Fitting a nanobody to the basic face of a J domain

A surface crowded with arginine and lysine poses a double chemical problem: each side chain ends in a positive charge that needs water or a polar partner, yet carries it on a flexible, greasy stem. The target here, a J domain-containing protein from Candidatus Altarchaeota, presents such a surface, mostly on helices and interspersed with glutamates and aromatic rings. All structures and outcomes below are model predictions, not experimental results.

Target sequence: MESDNFEQIDKARKSLNLGETATLKEIKEAYRELVKRYHPDRYKGRKKKEFEERMKEINKAYKLIMEYCENYRYSFTKKGVEDFYSKYMKGFQEDWMWGPGKENKEIKKDDYRGI

Starting nanobody: QVQLVESGGGLVQAGGSLRLSCAASGNIHNIVYAGWYRQTPGSQRELVATIIELDGNFAGNTNYVDSVKGRFTISGDNAKNTVYLQMSSLKPEDTAVYYCNLDDYDSRYNEVYDYWGQGTQVTVSS

A model of the two together, with the target as the first chain:
Amino acid sequence: MESDNFEQIDKARKSLNLGETATLKEIKEAYRELVKRYHPDRYKGRKKKEFEERMKEINKAYKLIMEYCENYRYSFTKKGVEDFYSKYMKGFQEDWMWGPGKENKEIKKDDYRGI
Amino acid sequence: QVQLVESGGGLVQAGGSLRLSCAASGNIHNIVYAGWYRQTPGSQRELVATIIELDGNFAGNTNYVDSVKGRFTISGDNAKNTVYLQMSSLKPEDTAVYYCNLDDYDSRYNEVYDYWGQGTQVTVSS
Repeated sequence: MESDNFEQIDKARKSLNLGETATLKEIKEAYRELVKRYHPDRYKGRKKKEFEERMKEINKAYKLIMEYCENYRYSFTKKGVEDFYSKYMKGFQEDWMWGPGKENKEIKKDDYRGI
Repeated sequence: QVQLVESGGGLVQAGGSLRLSCAASGNIHNIVYAGWYRQTPGSQRELVATIIELDGNFAGNTNYVDSVKGRFTISGDNAKNTVYLQMSSLKPEDTAVYYCNLDDYDSRYNEVYDYWGQGTQVTVSS
């Protein structure tokens, strides 16, 4: 049964070897590792075709996960931003969702749980 | 040095079952592909079943030759670097030497190494 959006996302994250939560950075890193591992050009004949099919499924899964992430609404309200930094990410940069960044001066973390 | 040890072969009556195992020892990093092949005297080695990622849960990570679909199941245990072939409803036509093949991916050098077992005899009597 493939009519369920959860089922599609759950299948895609498993195809990328992701857990039930992941940051965007972790998703991109998982994808890059799979591409390196299953590069079809290092294989011949039937194996190459099988890895080409695996790569197609990886790319489809990545596209779906990235679309989910790209349509996720982030809060830019004072409360939303403060809740994020107080709960999950002490010591991280204010611009870190576009890159590693670093701008928060009080670097402490009480609970590292993801969003 | 990597060594593949196949086990679980032997003599079985038609309709019976066997479970083949292929354990890899030595410097294995990540088994990314495994397969079982079989060969009878005077014939070419035939693909039986393949698996991409021993712990994979994506659609199509296993493939089978038509003659064994529904009767054989390939699986793996990544923690033990072991690949299995569960053979059920065995027929005399399944009599062959079964060979294990593994591809090991070494991420440190971005290289794949291909290994073959020595084979295990499966004989299915009428």

At the start, binder V32 and Y33 in CDR1 and I52 in CDR2 cover a patch around target Y38, E50 and F51. CDR3 meets target R37, R42, Y43 and K47. Each round mutates the parent sequence, meaning the best design so far, and is judged against it.

Round 1 makes Y33T and I52V, and predicted affinity for the target is sharply reduced. In the parent, Y33 lies against target K47, E50 and F51 and hydrogen bonds to E50, while I52 touches target Y38, E50, F51 and R54. The variant cannot be placed reliably. Shrinking both side chains probably hollows out the shared patch, though their effects cannot be separated. Neither is kept.

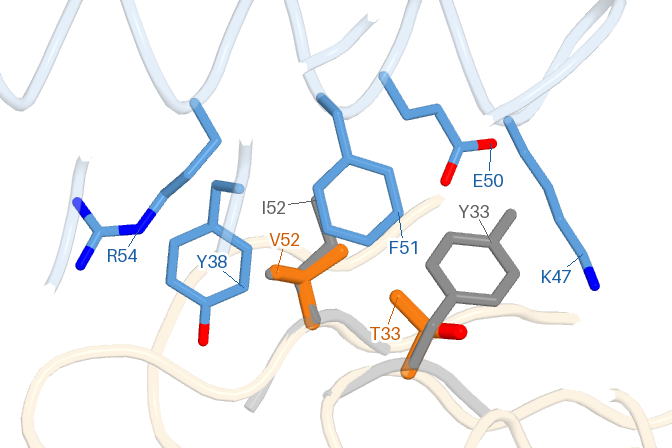
Y33T and I52V laid onto the earlier pose near target Y38, E50 and F51, with old side chains gray, new ones orange and target residues blue. Dashes in these pictures mark polar contacts in a single prediction; the text counts only contacts that most of the models share.

In round 2, the N110D variant is expected to bind on par with the parent sequence. This CDR3 position trades hydrogen bonding with target R42 for a salt bridge to it, and binder Y37 gains a hydrogen bond to target R46. One polar pairing seems about as useful as the other, and N110 stays.

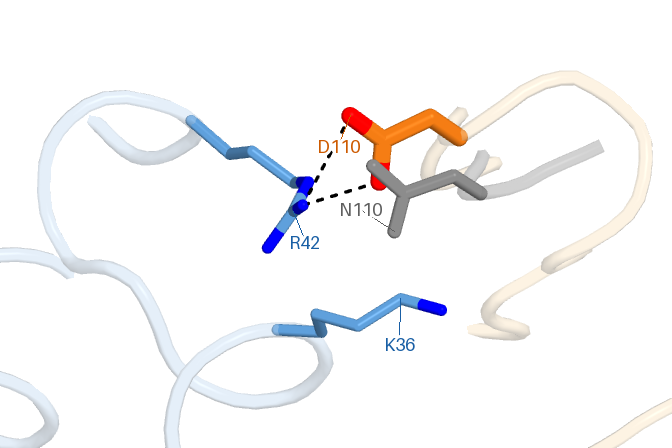
N110D beside target K36 and R42.

In round 3, F58T makes for an essentially unchanged binder in the prediction. The CDR2 phenylalanine rests on target R54, whereas threonine finds no lasting partner. The ring's contact apparently adds little in this setting. The parent is retained.

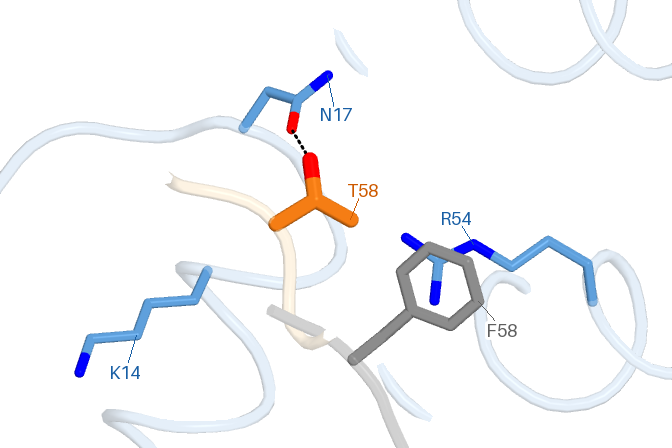
F58T near target K14, N17 and R54, with the old binder laid onto the new pose.

After N101Q in round 4, the binder is modelled to hold the target about as tightly as the parent does. The CDR3 asparagine hydrogen bonds to target K47, which the longer glutamine only grazes. Binder D114 also loses its salt bridge to that lysine, while binder Y37 gains a hydrogen bond to target R46, perhaps in compensation. The mutation is not carried forward.

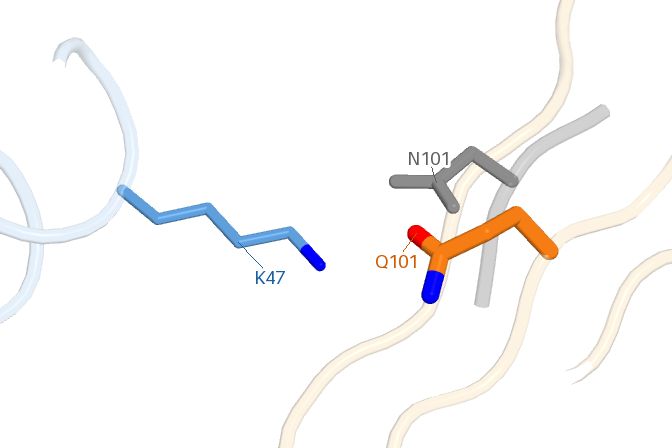
N101Q beside target K47.

Round 5 evaluates L54P with D55V, and this binder is predicted to bind more strongly than the parent. Neither CDR2 position has a steady target contact before or after, but other residues shift. Binder E53 moves its salt bridge from target R54 to R37, binder N30 settles against that same R37, and binder N61 hydrogen bonds to target R54. Binder V32 leaves target Y38. Proline may restrain the loop, or losing the aspartate may reshape it. Both mutations enter the parent sequence.

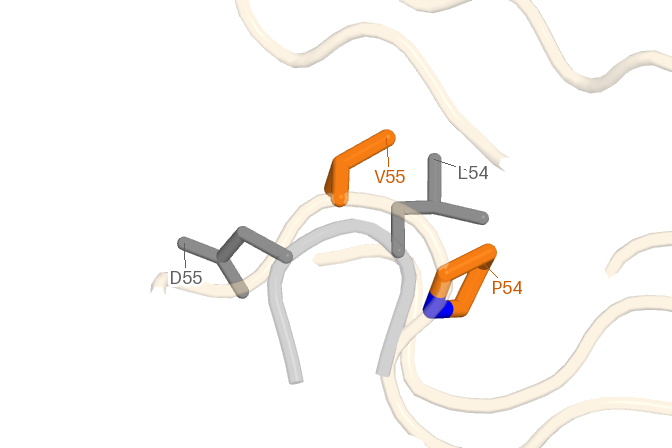
L54P and D55V, with no target residue near enough to draw.

Round 6 changes the binder by Y105A, and the computed outcome for binding is a steep decline. The CDR3 tyrosine lies against target R37, and with alanine no dependable pose emerges. An aromatic ring offers arginine a broad face that a methyl group cannot, which likely explains the loss. Y105 stays.

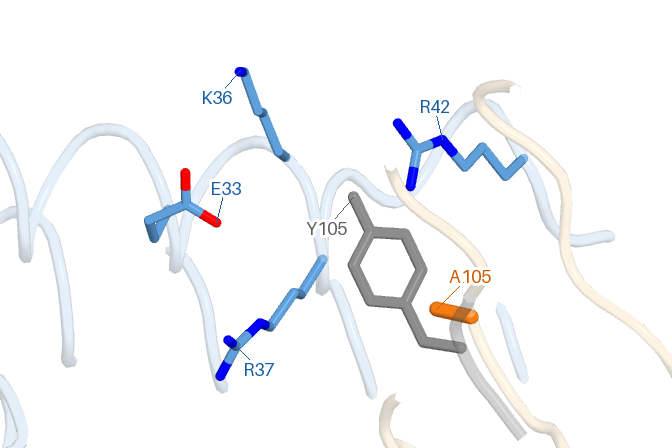
Y105A among target E33, K36, R37 and R42.

Round 7 pairs Y105D with V112W, and predicted affinity is greatly reduced. In the parent these CDR3 residues cover target R37 and target R42 and Y43, respectively; the variant's placement is uncertain. Losing the tyrosine ring could be enough, given round 6, so this says little about whether tryptophan fits. Both are dropped.

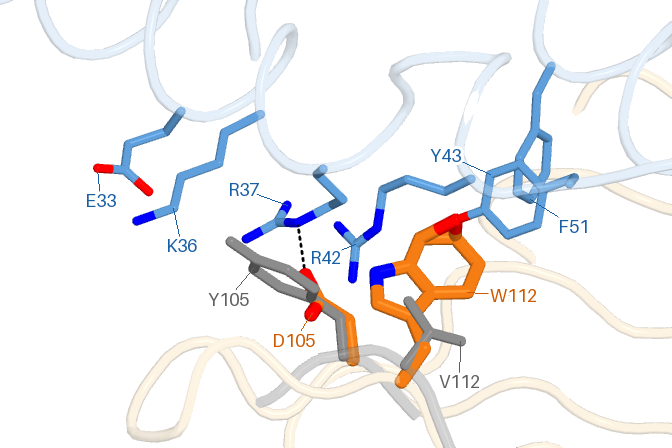
Y105D and V112W near target R37, R42 and Y43.

In round 8, the variant with Y33I, E53N and D103S is expected to bind far more weakly than the parent. It gives up the ring against target K47, E50 and F51, along with the carboxylates that pair with target R37 and K47. No convincing complex forms in the model. The blame cannot be divided among the mutations, and the parent stands.

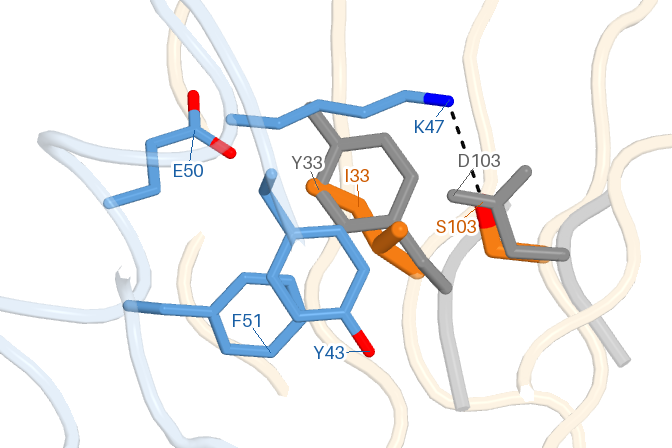
Y33I and D103S near target Y43, K47, E50 and F51.

In round 9, D103E makes for a worse predicted binder. Either acid at this CDR3 position forms a salt bridge with target K47, and binder V32 even regains target Y38, so the contacts do not explain the decline. The longer side chain may simply cost more to hold in place. Aspartate is retained.

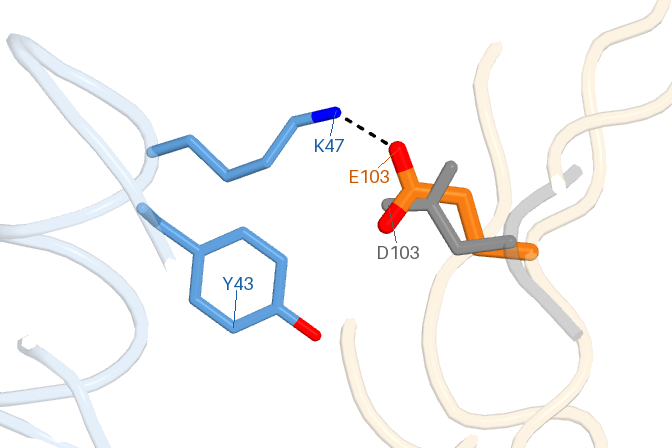
D103E beside target Y43 and K47.

After Y33M, F58K and D114Y in round 10, the binder is predicted to hold on much more loosely. The parent has Y33 on the central patch, F58 now against target K14, and D114 paired with target K47. The variant has no trustworthy pose. Losing the central ring and making the binder more positive against a basic surface are both plausible causes. None of these is kept.

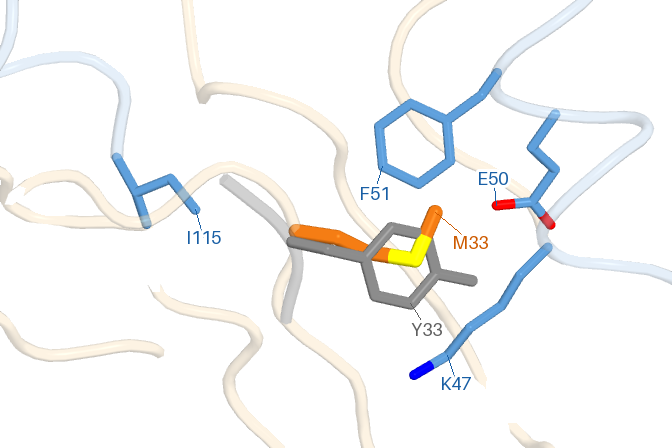
Y33M near target K47, E50 and F51.

Round 11 evaluates E53L, and the computed binding is stronger than the parent's. The CDR2 glutamate forms a salt bridge with target R37 and a hydrogen bond to target Y38; leucine instead holds Y38 through a backbone hydrogen bond. Binder V32 returns to target Y38, and binder V55 now rests on target N17 and R37. Binder N30 and N101 lose their contacts with target R37 and K47, and binder N110 loses its backbone hydrogen bond to target R42. Closer nonpolar packing nearby may outweigh these losses. E53L joins the parent sequence.

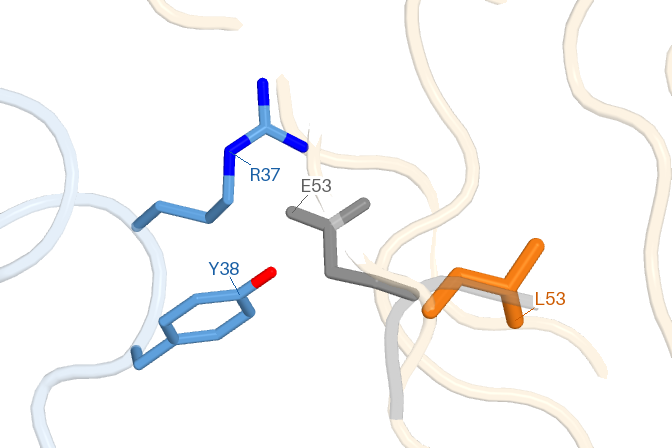
E53L beside target R37 and Y38.

Round 12 introduces I31E, and the predicted outcome for binding is a large decline. The CDR1 isoleucine only brushes target R37. Glutamate reaches in among target N17, L34 and Y38, making hydrogen bonds and a salt bridge to target R54. However, binder V32 comes off target R37 and Y38, and binder I52 off target E50. The new contacts seem to come at the price of established packing, and perhaps of partly burying a charge. I31 stays.

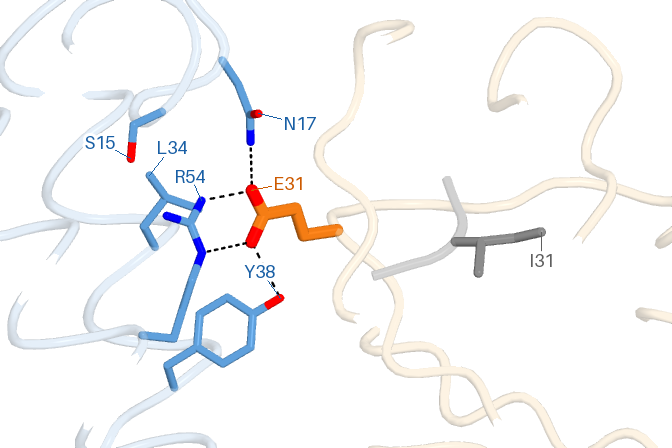
I31E near target N17, L34, Y38 and R54, with the old binder laid onto the new pose.

Round 13 combines Y33R and Y105D, and modelled affinity is much reduced. Arginine still lies on target K47 and F51 and forms a salt bridge with target E50, but it brings its own positive charge close to that lysine. Aspartate pairs with target R42, replacing the tyrosine's packing on target K36 and R37. Binder T50 also loses its hydrogen bond to target E50. The new ion pairs appear to be poor substitutes for the rings, and both mutations are discarded.

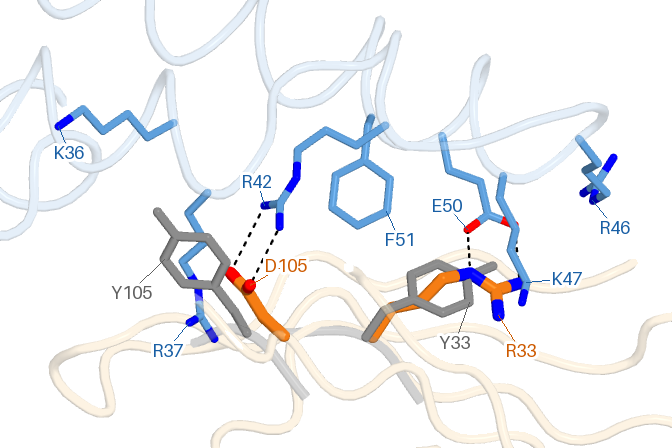
Y33R and Y105D near target R37, R42, K47 and E50.

In round 14, the variant with T50F, S107A and N110Q is expected to show far weaker binding. In CDR2, phenylalanine touches target E50 but cannot hydrogen bond to it as threonine does. In CDR3, alanine loses a glancing contact with target E33, and glutamine lies on target K36 instead of bonding to R42. Binder Y33 also lets go of target E50. Despite new CDR2 packing near target K14 and S15, stripping that glutamate of partners is a plausible cost. The parent is unchanged.

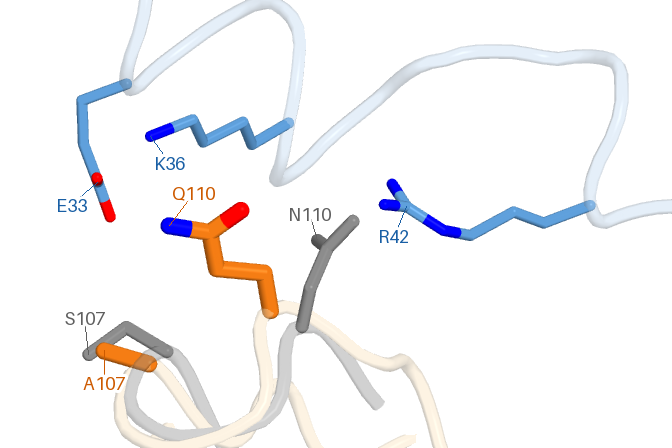
S107A and N110Q near target E33, K36 and R42.

In round 15, Y33R with Y105R makes for a much worse binder by prediction. The parent's tyrosines lie against target residues that include K47, K36 and R37, and with arginines the model settles on no reliable arrangement. Repulsion may contribute, but position 105 fares badly in variants with neutral, negative and positive replacements, which points to the missing ring. Both tyrosines stay.

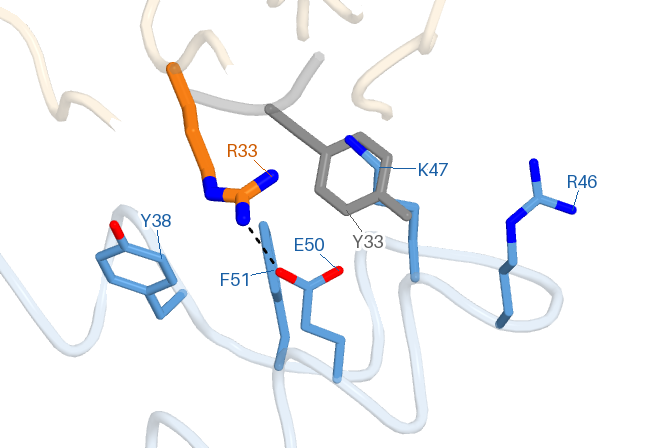
Y33R among target Y38, R46, K47, E50 and F51.

After L53D in round 16, the binder is computed to grip the target far more loosely. Aspartate touches and hydrogen bonds to target Y38, and some contacts appear elsewhere, but binder V55 loses target N17 and R37. That packing arrived with leucine. Both acids thus do worse than leucine here, possibly because they hold the loop less favorably. L53 is kept.

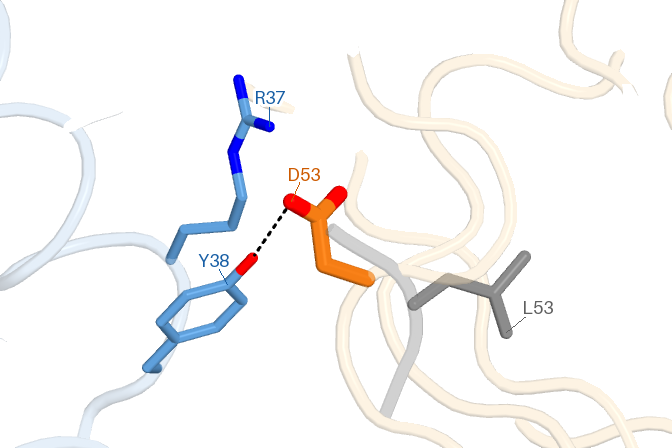
L53D beside target R37 and Y38.

Round 17 evaluates V112D, and this binder is predicted to bind more weakly. Valine rests on target R42, while aspartate adds a salt bridge to it and a hydrogen bond to target Y43. Meanwhile binder N110 loses its hydrogen bond to that arginine, and binder V32 slips off target Y38. The acid may merely displace an existing partner while paying to shed water. V112 stays.

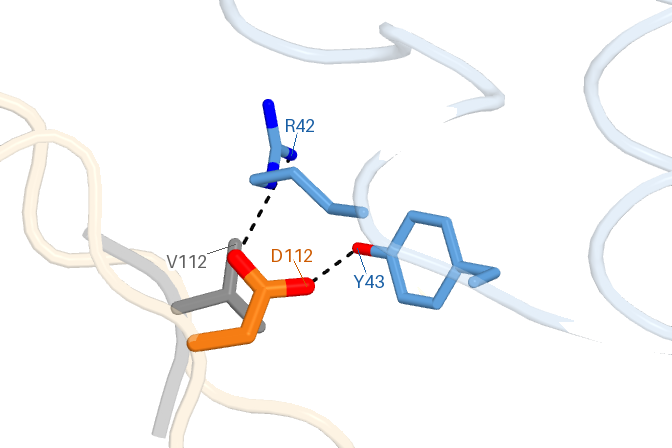
V112D beside target R42 and Y43.

Round 18 brings V55Q, F58Y and Y109R, and the predicted outcome for binding is an improvement. Glutamine preserves valine's packing on target N17 and R37. Where phenylalanine leans on target K14, tyrosine makes a backbone-to-backbone hydrogen bond with it, and also lies against and hydrogen bonds to target R54. Position 109 in CDR3 has no steady contact either way. Binder N57 engages target K14 and N17, while binder L53 and N61 lose hydrogen bonds to target Y38 and R54. The contacts suggest a better seated CDR2, but no mutation is tested alone. All are carried forward.

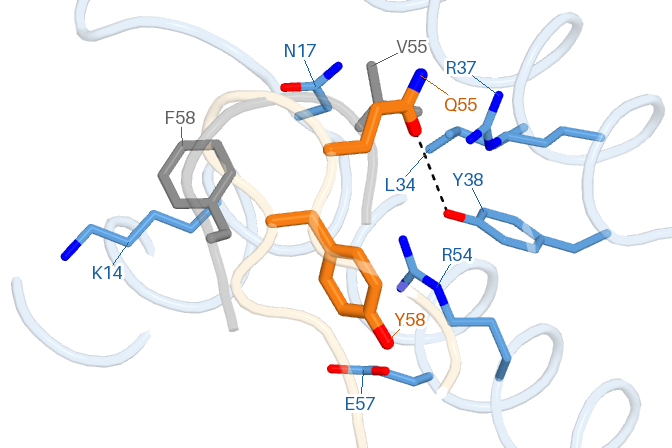
V55Q and F58Y near target K14, N17, R37 and R54.

The best design overall carries E53L, L54P, D55Q, F58Y and Y109R relative to the start. It is predicted to bind far better than the starting nanobody, with a confidently modelled interface.

Final sequence: QVQLVESGGGLVQAGGSLRLSCAASGNIHNIVYAGWYRQTPGSQRELVATIILPQGNYAGNTNYVDSVKGRFTISGDNAKNTVYLQMSSLKPEDTAVYYCNLDDYDSRRNEVYDYWGQGTQVTVSS

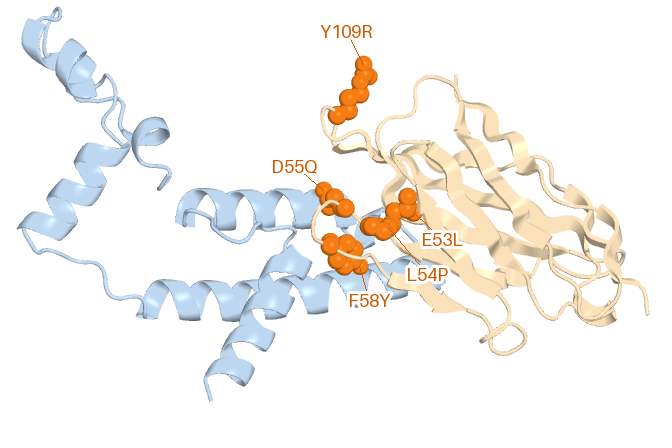
The whole final complex, with the target pale blue, the binder pale orange and side chains that differ from the start as orange spheres.

For this target, the predictions favor aromatic rings laid against the basic side chains: binder Y33 on target K47, E50 and F51, and binder Y105 on target K36 and R37. The evidence is direct for Y105, whereas Y33 is only ever replaced alongside other residues. Around them, the best model has nonpolar V32 and I52 on target Y38, and V112 on target R42 and Y43. Small polar residues serve the charged groups, with binder T50 bonding to target E50, and binder N101, D103 and D114 gathered around target K47. Aspartate is preferred to glutamate at 103, while 101 and 110 each tolerate a close relative.

The room for predicted gains lies mainly in CDR2, with leucine at 53 and, as parts of combined changes, proline at 54, an uncharged residue at 55 and tyrosine at 58. The predictions disfavor trading the interface tyrosines for small or charged residues, and they disfavor acids at binder positions 31, 53 and 112. Even on so positive a surface, a new salt bridge appears to be a poor bargain when it disturbs the packing around it.